# Substitutions in a nanobody against a Catenovulum UPF0033 domain-containing protein

Target sequence: MEIDQFIDAVGLACPMPILKFKQNTKTLATGSIVKVTTSDPDSVNDFNAYSKHKGYRIIDRSVGSNLFEFIIQI

Starting nanobody, numbered sequentially along the chain: EVQLLESGGGLVQAGDSLRLSCAASGRTSDILVMGWFRQAPGKEREFVAAIIVATGSTYYADSVKGRFTISRDNAKNTVYLQMNSLKPEDTAIYYCAAILVDSDNDGPFEAQFEYWGQGTQVTVSS

The two are predicted to dock like this:
Amino acid sequence: MEIDQFIDAVGLACPMPILKFKQNTKTLATGSIVKVTTSDPDSVNDFNAYSKHKGYRIIDRSVGSNLFEFIIQI
Amino acid sequence: EVQLLESGGGLVQAGDSLRLSCAASGRTSDILVMGWFRQAPGKEREFVAAIIVATGSTYYADSVKGRFTISRDNAKNTVYLQMNSLKPEDTAIYYCAAILVDSDNDGPFEAQFEYWGQGTQVTVSS
């Protein structure tokens, strides 16, 4: 699976990871695959809710002790 | 279009508590973040607290951490700011503000807030 965009949001607290994702994806085509990395544990629920609202699909999610990764199809 | 209406301001003594409310109407299902800002006389408007409406995730300015709590009641489309241990330095007009899911605003966090209420005055006397 090819990643069309990487977004690094490590070190950012709520709500910055979501806002960064929103800004960086507004010009991407429907179907694009985006990988996001975060460090704030709030980001797990935040990305689930945001993706549900937008109709995006979370393809994969990785949860470490202080590193979270999401692969999202727009 | 979203409309925001603050309430709950007033005159209190140092050490007192006060709760502000912000009722949202219009396109409330599109609101991503609601927040509170304040502006004291002769100063720039400054960020106080924010909440992601869908999840309840919160973010606070350092100056209010531990004293102020932002919360939400999604059934009423309302956000609250509970202000405890008030100080004269907290005297300001408090504004409610919102970021929508589909807004085009770029730039620093505070510049992304697109909708603003009229403000409610909080005065803390010593």
């Amino acid at each position: 699976m090819e990643i069309d965009q990487f977004i690094d949001a490590v070190g950012l607290a709520c709500p910055m990871p979501i806002l960064k994702f929103k800004q960086n994806t507004k010009t991407l085509a429907t179907g694009s695959i985006v990988k996001v990395t975060t460090s704030d544990p709030d980001s797990v629920n935040d990305f689930n809710a945001y993706s549900k609202h937008k109709g995006y699909r979370i393809i994969d999610r990785s949860v470490g002790s202080n590193l979270f990764e999401f692969i999202i199809q727009i | 279009e979203v409309q925001l209406l603050e309430s709950g301001g007033g005159l209190v003594q140092a050490g007192d508590s006060l709760r502000l409310s912000c009722a949202a109407s219009g396109r409330t299902s599109d609101i991503l973040v609601m927040g509170w800002f304040r502006q004291a006389p002769g100063k720039e408007r400054e960020f106080v607290a924010a909440i992601i409406v869908a999840t309840g995730s919160t973010y606070y300015a350092d100056s209010v951490k531990g004293r102020f709590t932002i919360s939400r009641d999604n059934a009423k489309n309302t956000v609250y700011l509970q202000m405890n241990s008030l100080k004269p330095e907290d005297t300001a007009i408090y504004y409610c503000a919102a970021i929508l899911v589909d807004s085009d605003n770029d730039g620093p966090f505070e510049a992304q807030f697109e909708y603003w209420g009229q403000g409610t005055q909080v005065t803390v006397s010593s």

All structures and outcomes here are computed predictions, and none has been tested experimentally.

## Round 1: Asp106 to Ile, Gly107 to Arg

In the binder's CDR3, Asp106 contacts target Gln23 and forms a salt bridge with target Lys26, while Gly107 grazes Gln23. What happens with Ile and Arg in their places?

The variant ranks far lower, with no reliable binding pose, and is dropped. Trading an acid for a basic neighbor may suit this lysine-bearing helix poorly.

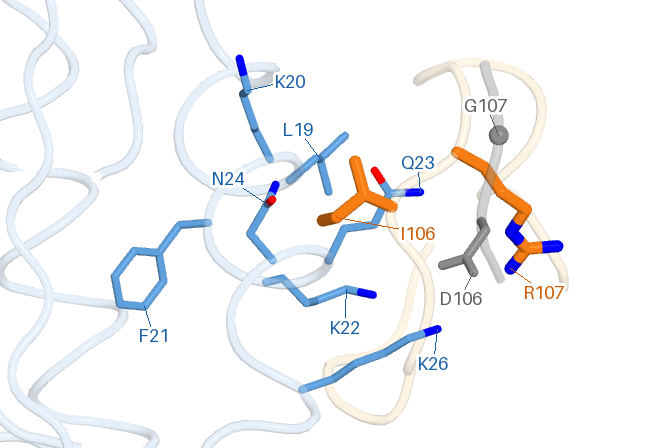
Asp106 to Ile and Gly107 to Arg, overlaid on the earlier pose near target Gln23 and Lys26, with old side chains gray, new ones orange and target residues blue. Each close-up shows one of several predicted models, with close polar atoms joined by dashes; some don't hold up in repeat predictions, and the text doesn't count them.

## Round 2: Ser29 to Tyr, Ser103 to Gly, Phe109 to Leu

The binder's Ser29 brushes target His53, Ser103 hydrogen-bonds to target Lys22, and Phe109 covers target Pro15, Met16 and Leu19. How does replacing all three fare?

The modelled interface improves, and this becomes the parent sequence. Tyr29 rests against His53, Gly103 keeps the backbone bond to Lys22, and Leu109 retains only Met16. Binder Asn105 gains a backbone bond to target Gln23. Credit cannot be divided among the substitutions.

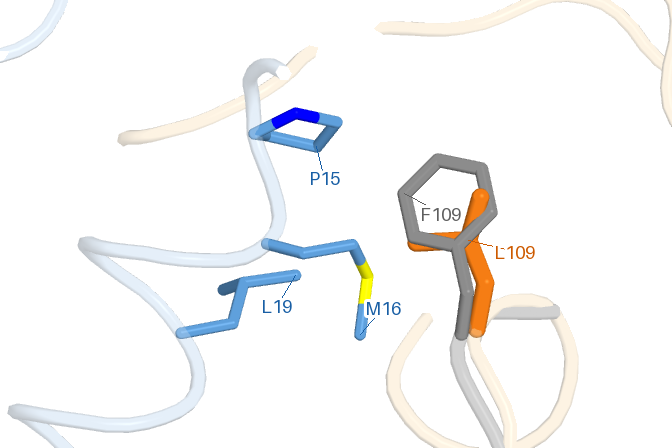
Phe109 to Leu beside target Pro15, Met16 and Leu19.

## Round 3: Leu32 to Ile, Gly103 to Asp, Asp106 to Glu

What if these substitutions alter the binder where Leu32 meets target Ile18 and Tyr50, Gly103 bonds to target Lys22, and Asp106 touches target Gln23?

The calculation strongly disfavors them and finds no dependable pose, so the parent stays. Two changes are conservative, which hints at strict shape requirements, though Asp103 alone could be responsible.

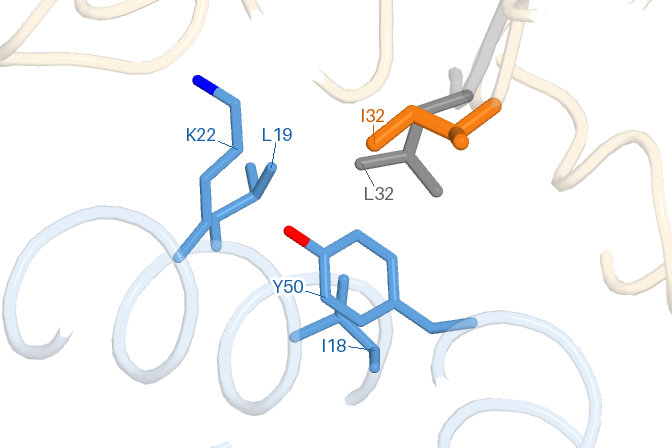
Leu32 to Ile near target Ile18, Leu19, Lys22 and Tyr50.

## Round 4: Asp30 to Asn, Val33 to Asn, Ile52 to Val

Binder Asp30 hydrogen-bonds to target His53, Val33 skims target Pro15 and Leu19, and Ile52 lies against target Cys14, Pro15 and Asp46. What do these replacements do?

The predicted effect is sharply negative, leaving no trustworthy pose, and they are discarded. A polar Asn33 and a shorter Val52 may together undermine the nonpolar contact around Pro15.

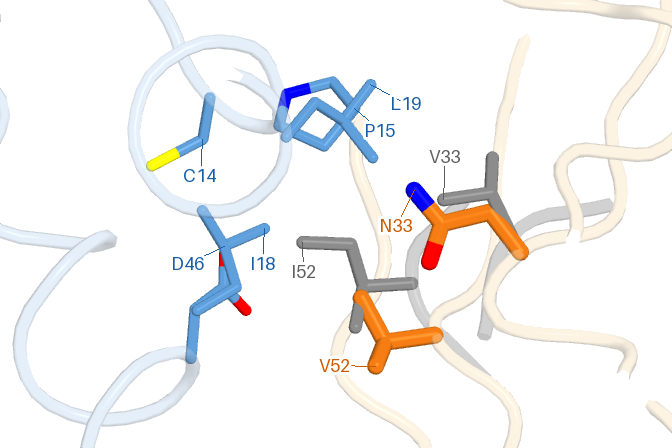
Ile52 to Val and Val33 to Asn around target Cys14, Pro15, Leu19 and Asp46.

## Round 5: Tyr59 to Ser

In the binder's CDR2, Tyr59 lies along target Ala13, Cys14 and Pro15. What follows from swapping its ring for serine?

The variant is expected to be a stronger binder and becomes the parent. Ser59 hydrogen-bonds to the Cys14 backbone, and binder Asp104 gains a salt bridge with target Lys26. A short hydroxyl side chain probably suits this loop's exposed backbone.

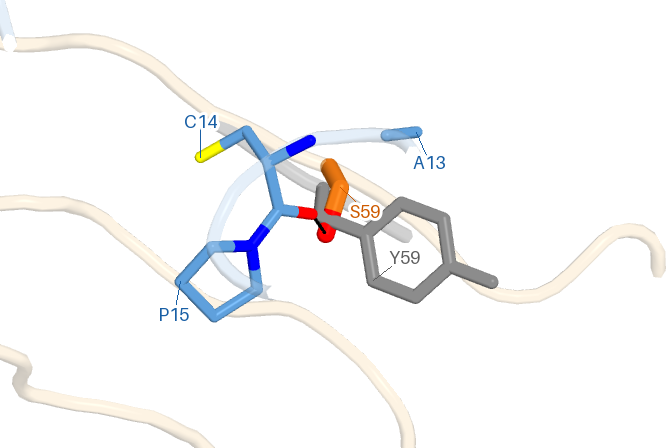
Tyr59 to Ser beside target Ala13, Cys14 and Pro15.

## Round 6: Asn105 to Arg, Pro108 to Asp

Binder Asn105 makes a backbone bond to target Gln23, and Pro108 has no lasting target contact. Does charging both matter?

The ranking holds about level, and the parent is retained. Arg105 keeps the bond, which needs no particular side chain, and Asp108 stays clear of the target.

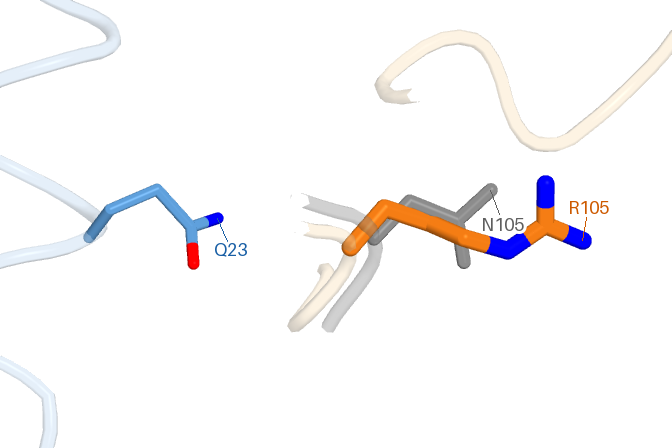
Asn105 to Arg next to target Gln23.

## Round 7: Val101 to Phe, Glu114 to Asp

What comes of enlarging binder Val101, which touches target His53 and Lys54, while shortening Glu114, which makes no regular contact?

The calculation favors the pair, and both carry forward. Phe101 also reaches target Tyr50, while Asp114 remains off the interface. Binder Gln112 gains a hydrogen bond to target Gln23, though the Asp104 salt bridge disappears. Aromatic packing is the likelier cause, but it is not isolated here.

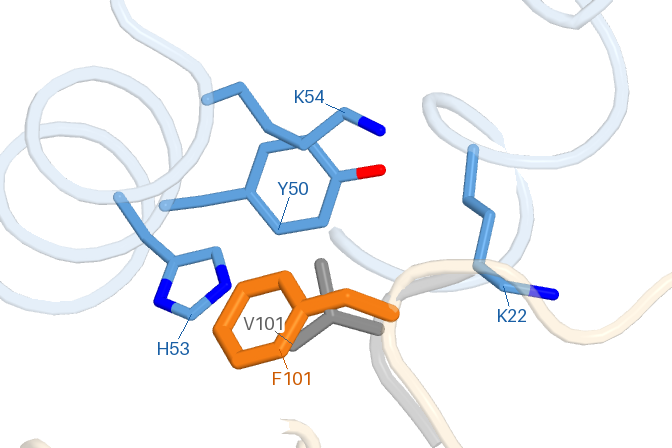
Val101 to Phe among target Lys22, Tyr50, His53 and Lys54.

## Round 8: Asp30 to His, Ala50 to Ile, Asp106 to Leu

Binder Asp30 and Ala50 lightly touch target His53 and Pro15, respectively, and Asp106 rests on target Gln23. How do these replacements perform?

The modelled interface deteriorates, so the parent stands. His30 remains peripheral, Ile50 presses on Pro15, and Leu106 reaches Gln23 and target Lys26. However, binder Val33 loses Pro15 and Asn105 loses its backbone bond, so the added bulk may displace useful contacts.

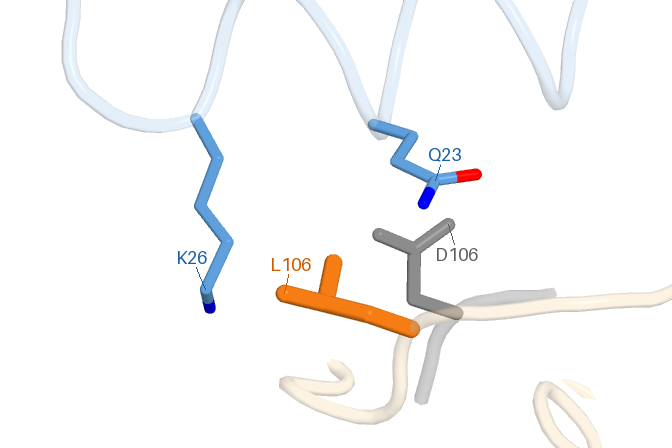
Asp106 to Leu beside target Gln23 and Lys26.

## Round 9: Asp104 to Gln

Binder Asp104 makes a backbone hydrogen bond with target Lys26. What does a neutral glutamine do there?

The predicted effect is negligible, and the parent is kept. Gln104 only brushes Lys26, and binder Gln112 loses its bond to target Gln23, suggesting that neither bond is essential.

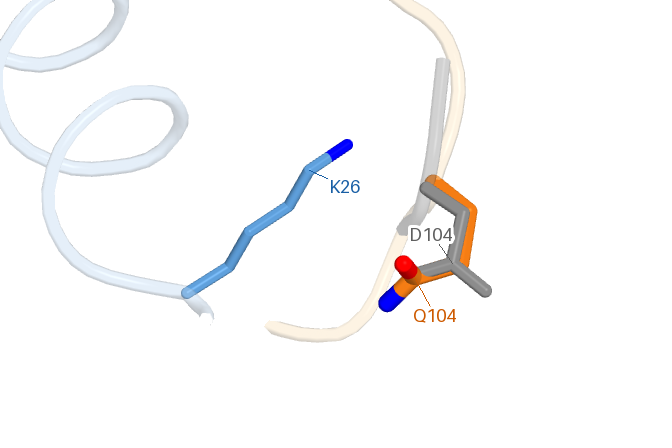
Asp104 to Gln near target Lys26.

## Round 10: Thr58 to Asp, Ile99 to Trp, Gly103 to Leu

The binder's Thr58 skirts target Cys14 and Asp42, Ile99 sits on target Leu19, and Gly103 bonds to target Lys22. What does this trio of substitutions bring?

A weaker binder is expected, and it is set aside. Asp58 stays marginal, Trp99 spreads over target Pro15, Leu19 and Lys22, and Leu103 keeps the backbone bond. New salt bridges form, but binder Leu32 leaves target Ile18 and Asp106 leaves target Gln23. Crowding may be shifting the loops.

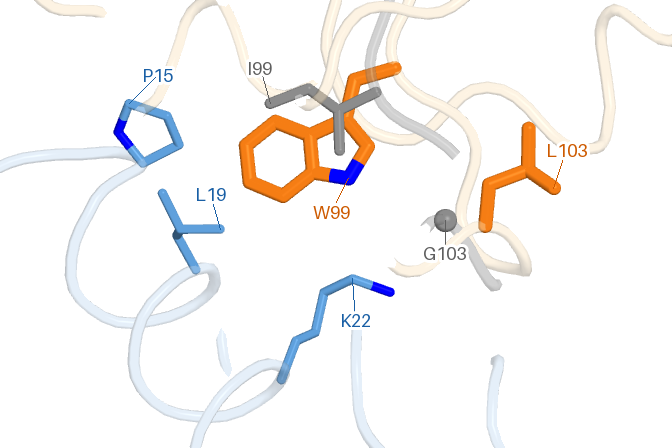
Ile99 to Trp and Gly103 to Leu near target Pro15, Leu19 and Lys22.

## Round 11: Phe101 to Ile

Binder Phe101 contacts target Tyr50, His53 and Lys54. How does isoleucine compare?

It ranks lower, so Phe stays. Ile101 reaches the same residues and binder Asp102 gains a salt bridge with Lys54, but Asn105 loses its bond to target Gln23. A flat ring may fit this partly aromatic patch better.

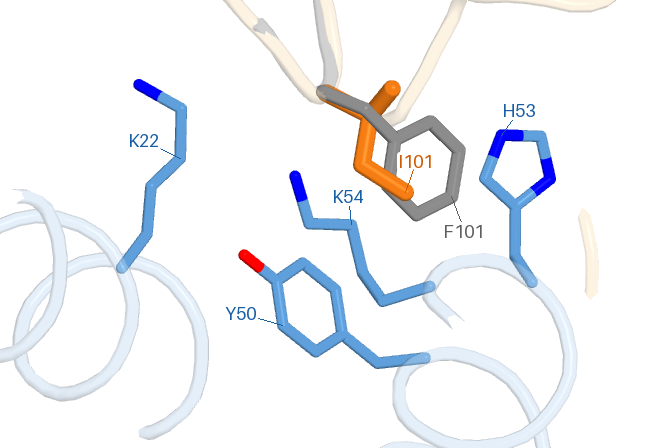
Phe101 to Ile among target Tyr50, His53 and Lys54.

## Round 12: Ile52 to Asn, Thr58 to Ser, Phe101 to Val

Binder Ile52 meets target Cys14, Pro15 and Asp46, Thr58 grazes target Cys14 and Asp42, and Phe101 meets target Tyr50, His53 and Lys54. What is the combined effect of replacing them?

The calculation shows no real preference, and the parent continues. Asn52 hydrogen-bonds to Asp46, Ser58 remains marginal, and Val101 gives up Tyr50. Binder Val33, Phe47 and Ala50 gain contacts with target Leu19, Met16 and Pro15, respectively, perhaps offsetting the lost ring.

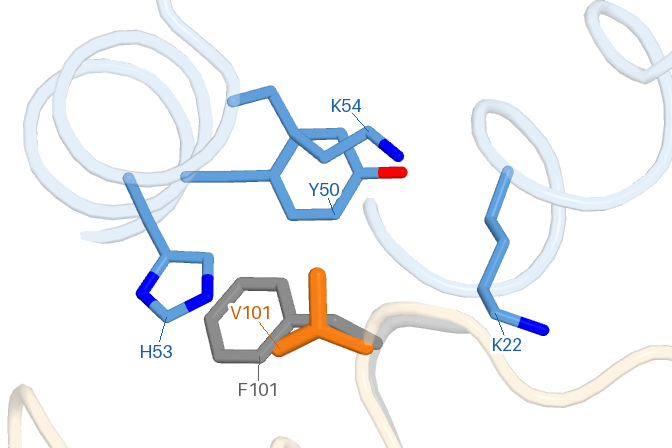
Phe101 to Val among target Tyr50, His53 and Lys54.

## Round 13: Gly103 to Phe

Binder Gly103 bonds to target Lys22 through its backbone. What happens when it carries a ring?

The predicted effect is negative, and Gly remains. Phe103 keeps the bond and other binder residues gather around Lys22, but Asp104 and Gln112 lose hydrogen bonds to target Lys26 and Gln23. Glycine probably permits a loop shape that larger residues disturb.

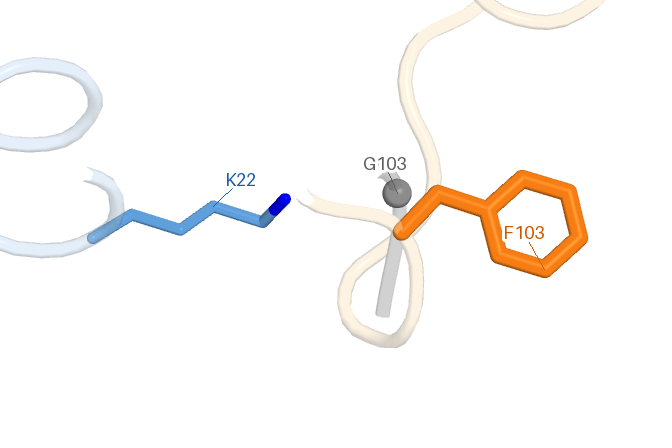
Gly103 to Phe next to target Lys22.

## Round 14: Asp30 to Asn

Binder Asp30 only grazes target His53. Does removing its charge, and nothing else, matter?

The modelled interface is essentially unchanged, and the parent stays. Asn30 is just as peripheral. This points to the other substitutions in round 4, although the parent then was different.

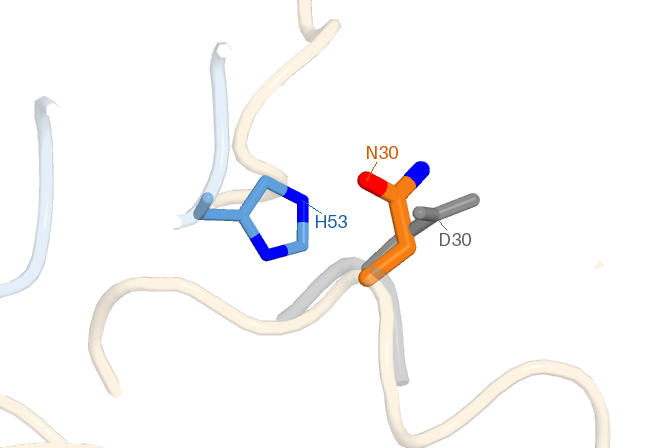
Asp30 to Asn near target His53.

## Round 15: Ser57 to Asn

Binder Ser57 touches target Cys14 and Asp42 and hydrogen-bonds to target Asp46. How does an amide do?

It ranks about the same and is not adopted. Asn57 keeps the Asp46 bond and adds one to the Asp42 backbone. Binder Leu32 and Val33 lose target Ile18 and Pro15, possibly cancelling the gain.

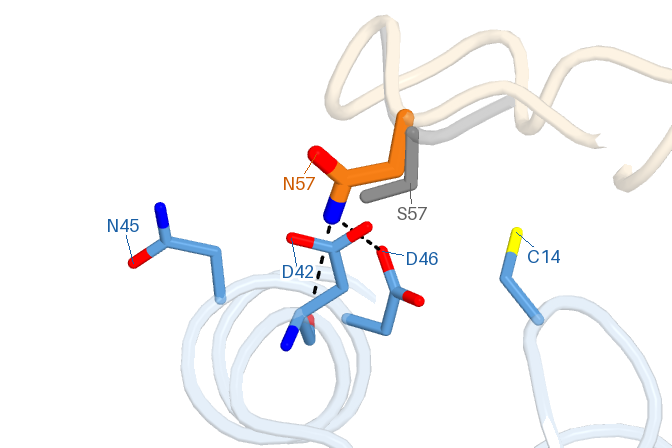
Ser57 to Asn beside target Cys14, Asp42, Asn45 and Asp46.

## Round 16: Tyr29 to His, Leu109 to Lys

Binder Tyr29 now only skims target His53, while Leu109 rests against target Met16. What do His and Lys do there?

The pair is disfavored by the calculation and left behind. His29 still brushes His53, but Lys109 makes no lasting contact, and binder Asn105 and Gln112 lose their bonds to target Gln23. A charge probably suits nonpolar Met16 poorly.

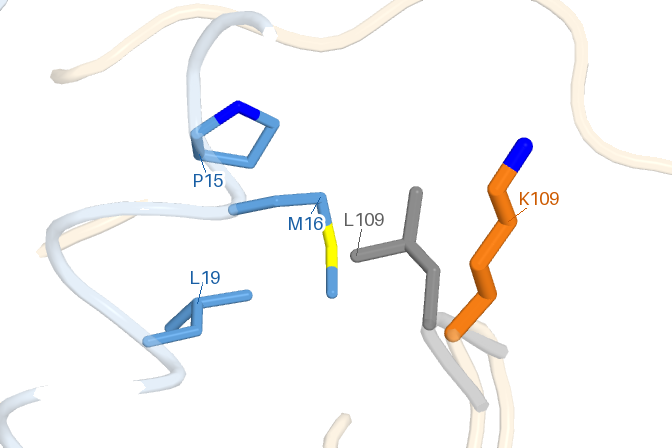
Leu109 to Lys near target Pro15, Met16 and Leu19.

## Round 17: Gln112 to Ser

Binder Gln112 touches target Leu19 and hydrogen-bonds to target Gln23. What does shortening it change?

Predicted binding is about equal, and the parent is retained. Ser112 keeps the bond but leaves Leu19. Binder Asp106 gains a salt bridge with target Lys26 as Asn105 loses its Gln23 bond, perhaps an even trade.

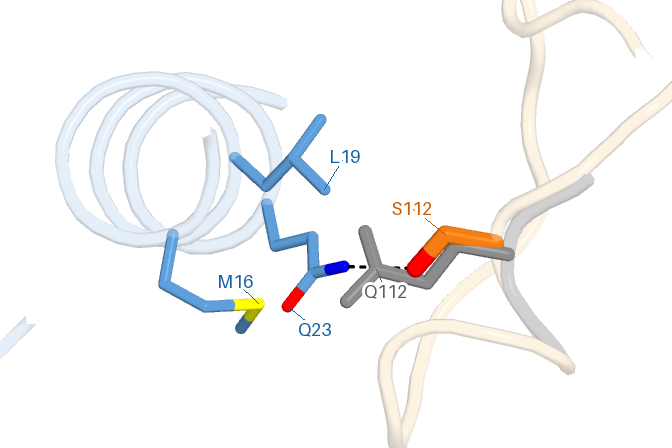
Gln112 to Ser near target Met16, Leu19 and Gln23.

## The resulting design

The best design comes from round 7 and ranks far higher than the start, with a confidently predicted interface. It carries Ser29 to Tyr, Tyr59 to Ser, Val101 to Phe, Ser103 to Gly, Phe109 to Leu and Glu114 to Asp.

Final sequence: EVQLLESGGGLVQAGDSLRLSCAASGRTYDILVMGWFRQAPGKEREFVAAIIVATGSTSYADSVKGRFTISRDNAKNTVYLQMNSLKPEDTAIYYCAAILFDGDNDGPLEAQFDYWGQGTQVTVSS

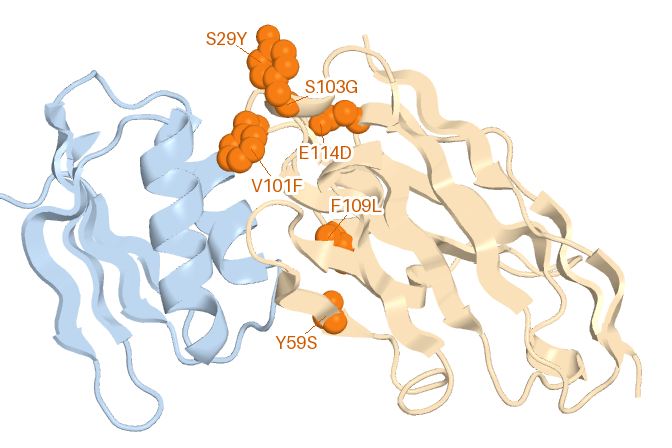
The whole final complex, with the target pale blue, the binder pale orange and side chains that differ from the start as orange spheres.

## What does this target want from a binder?

The predictions favor nonpolar cover for target Pro15, Met16, Ile18 and Leu19, supplied by binder Leu32, Val33, Ile52, Ile99 and Leu109. Against target Tyr50, His53 and Lys54, they prefer Phe to Ile at binder position 101, although Val holds level alongside other changes.

They also favor small polar residues in CDR2: Ser59 for the target's Cys14 backbone, and Thr55 and Ser57 for its Asp46. Asn is tolerated at 57 and, in combination, at 52. Along target Lys22, Gln23 and Lys26, binder residues 103 to 105 bond through the backbone, with Gly preferred at 103 and more freedom at 104 and 105.

The calculations argue against bulk at binder position 103. Variants that replace Asp106, put Asn at 33, Trp at 99 or Lys at 109 also rank lower, though none of these changes is tested alone. Extra contacts or salt bridges do not by themselves bring stronger predicted binding.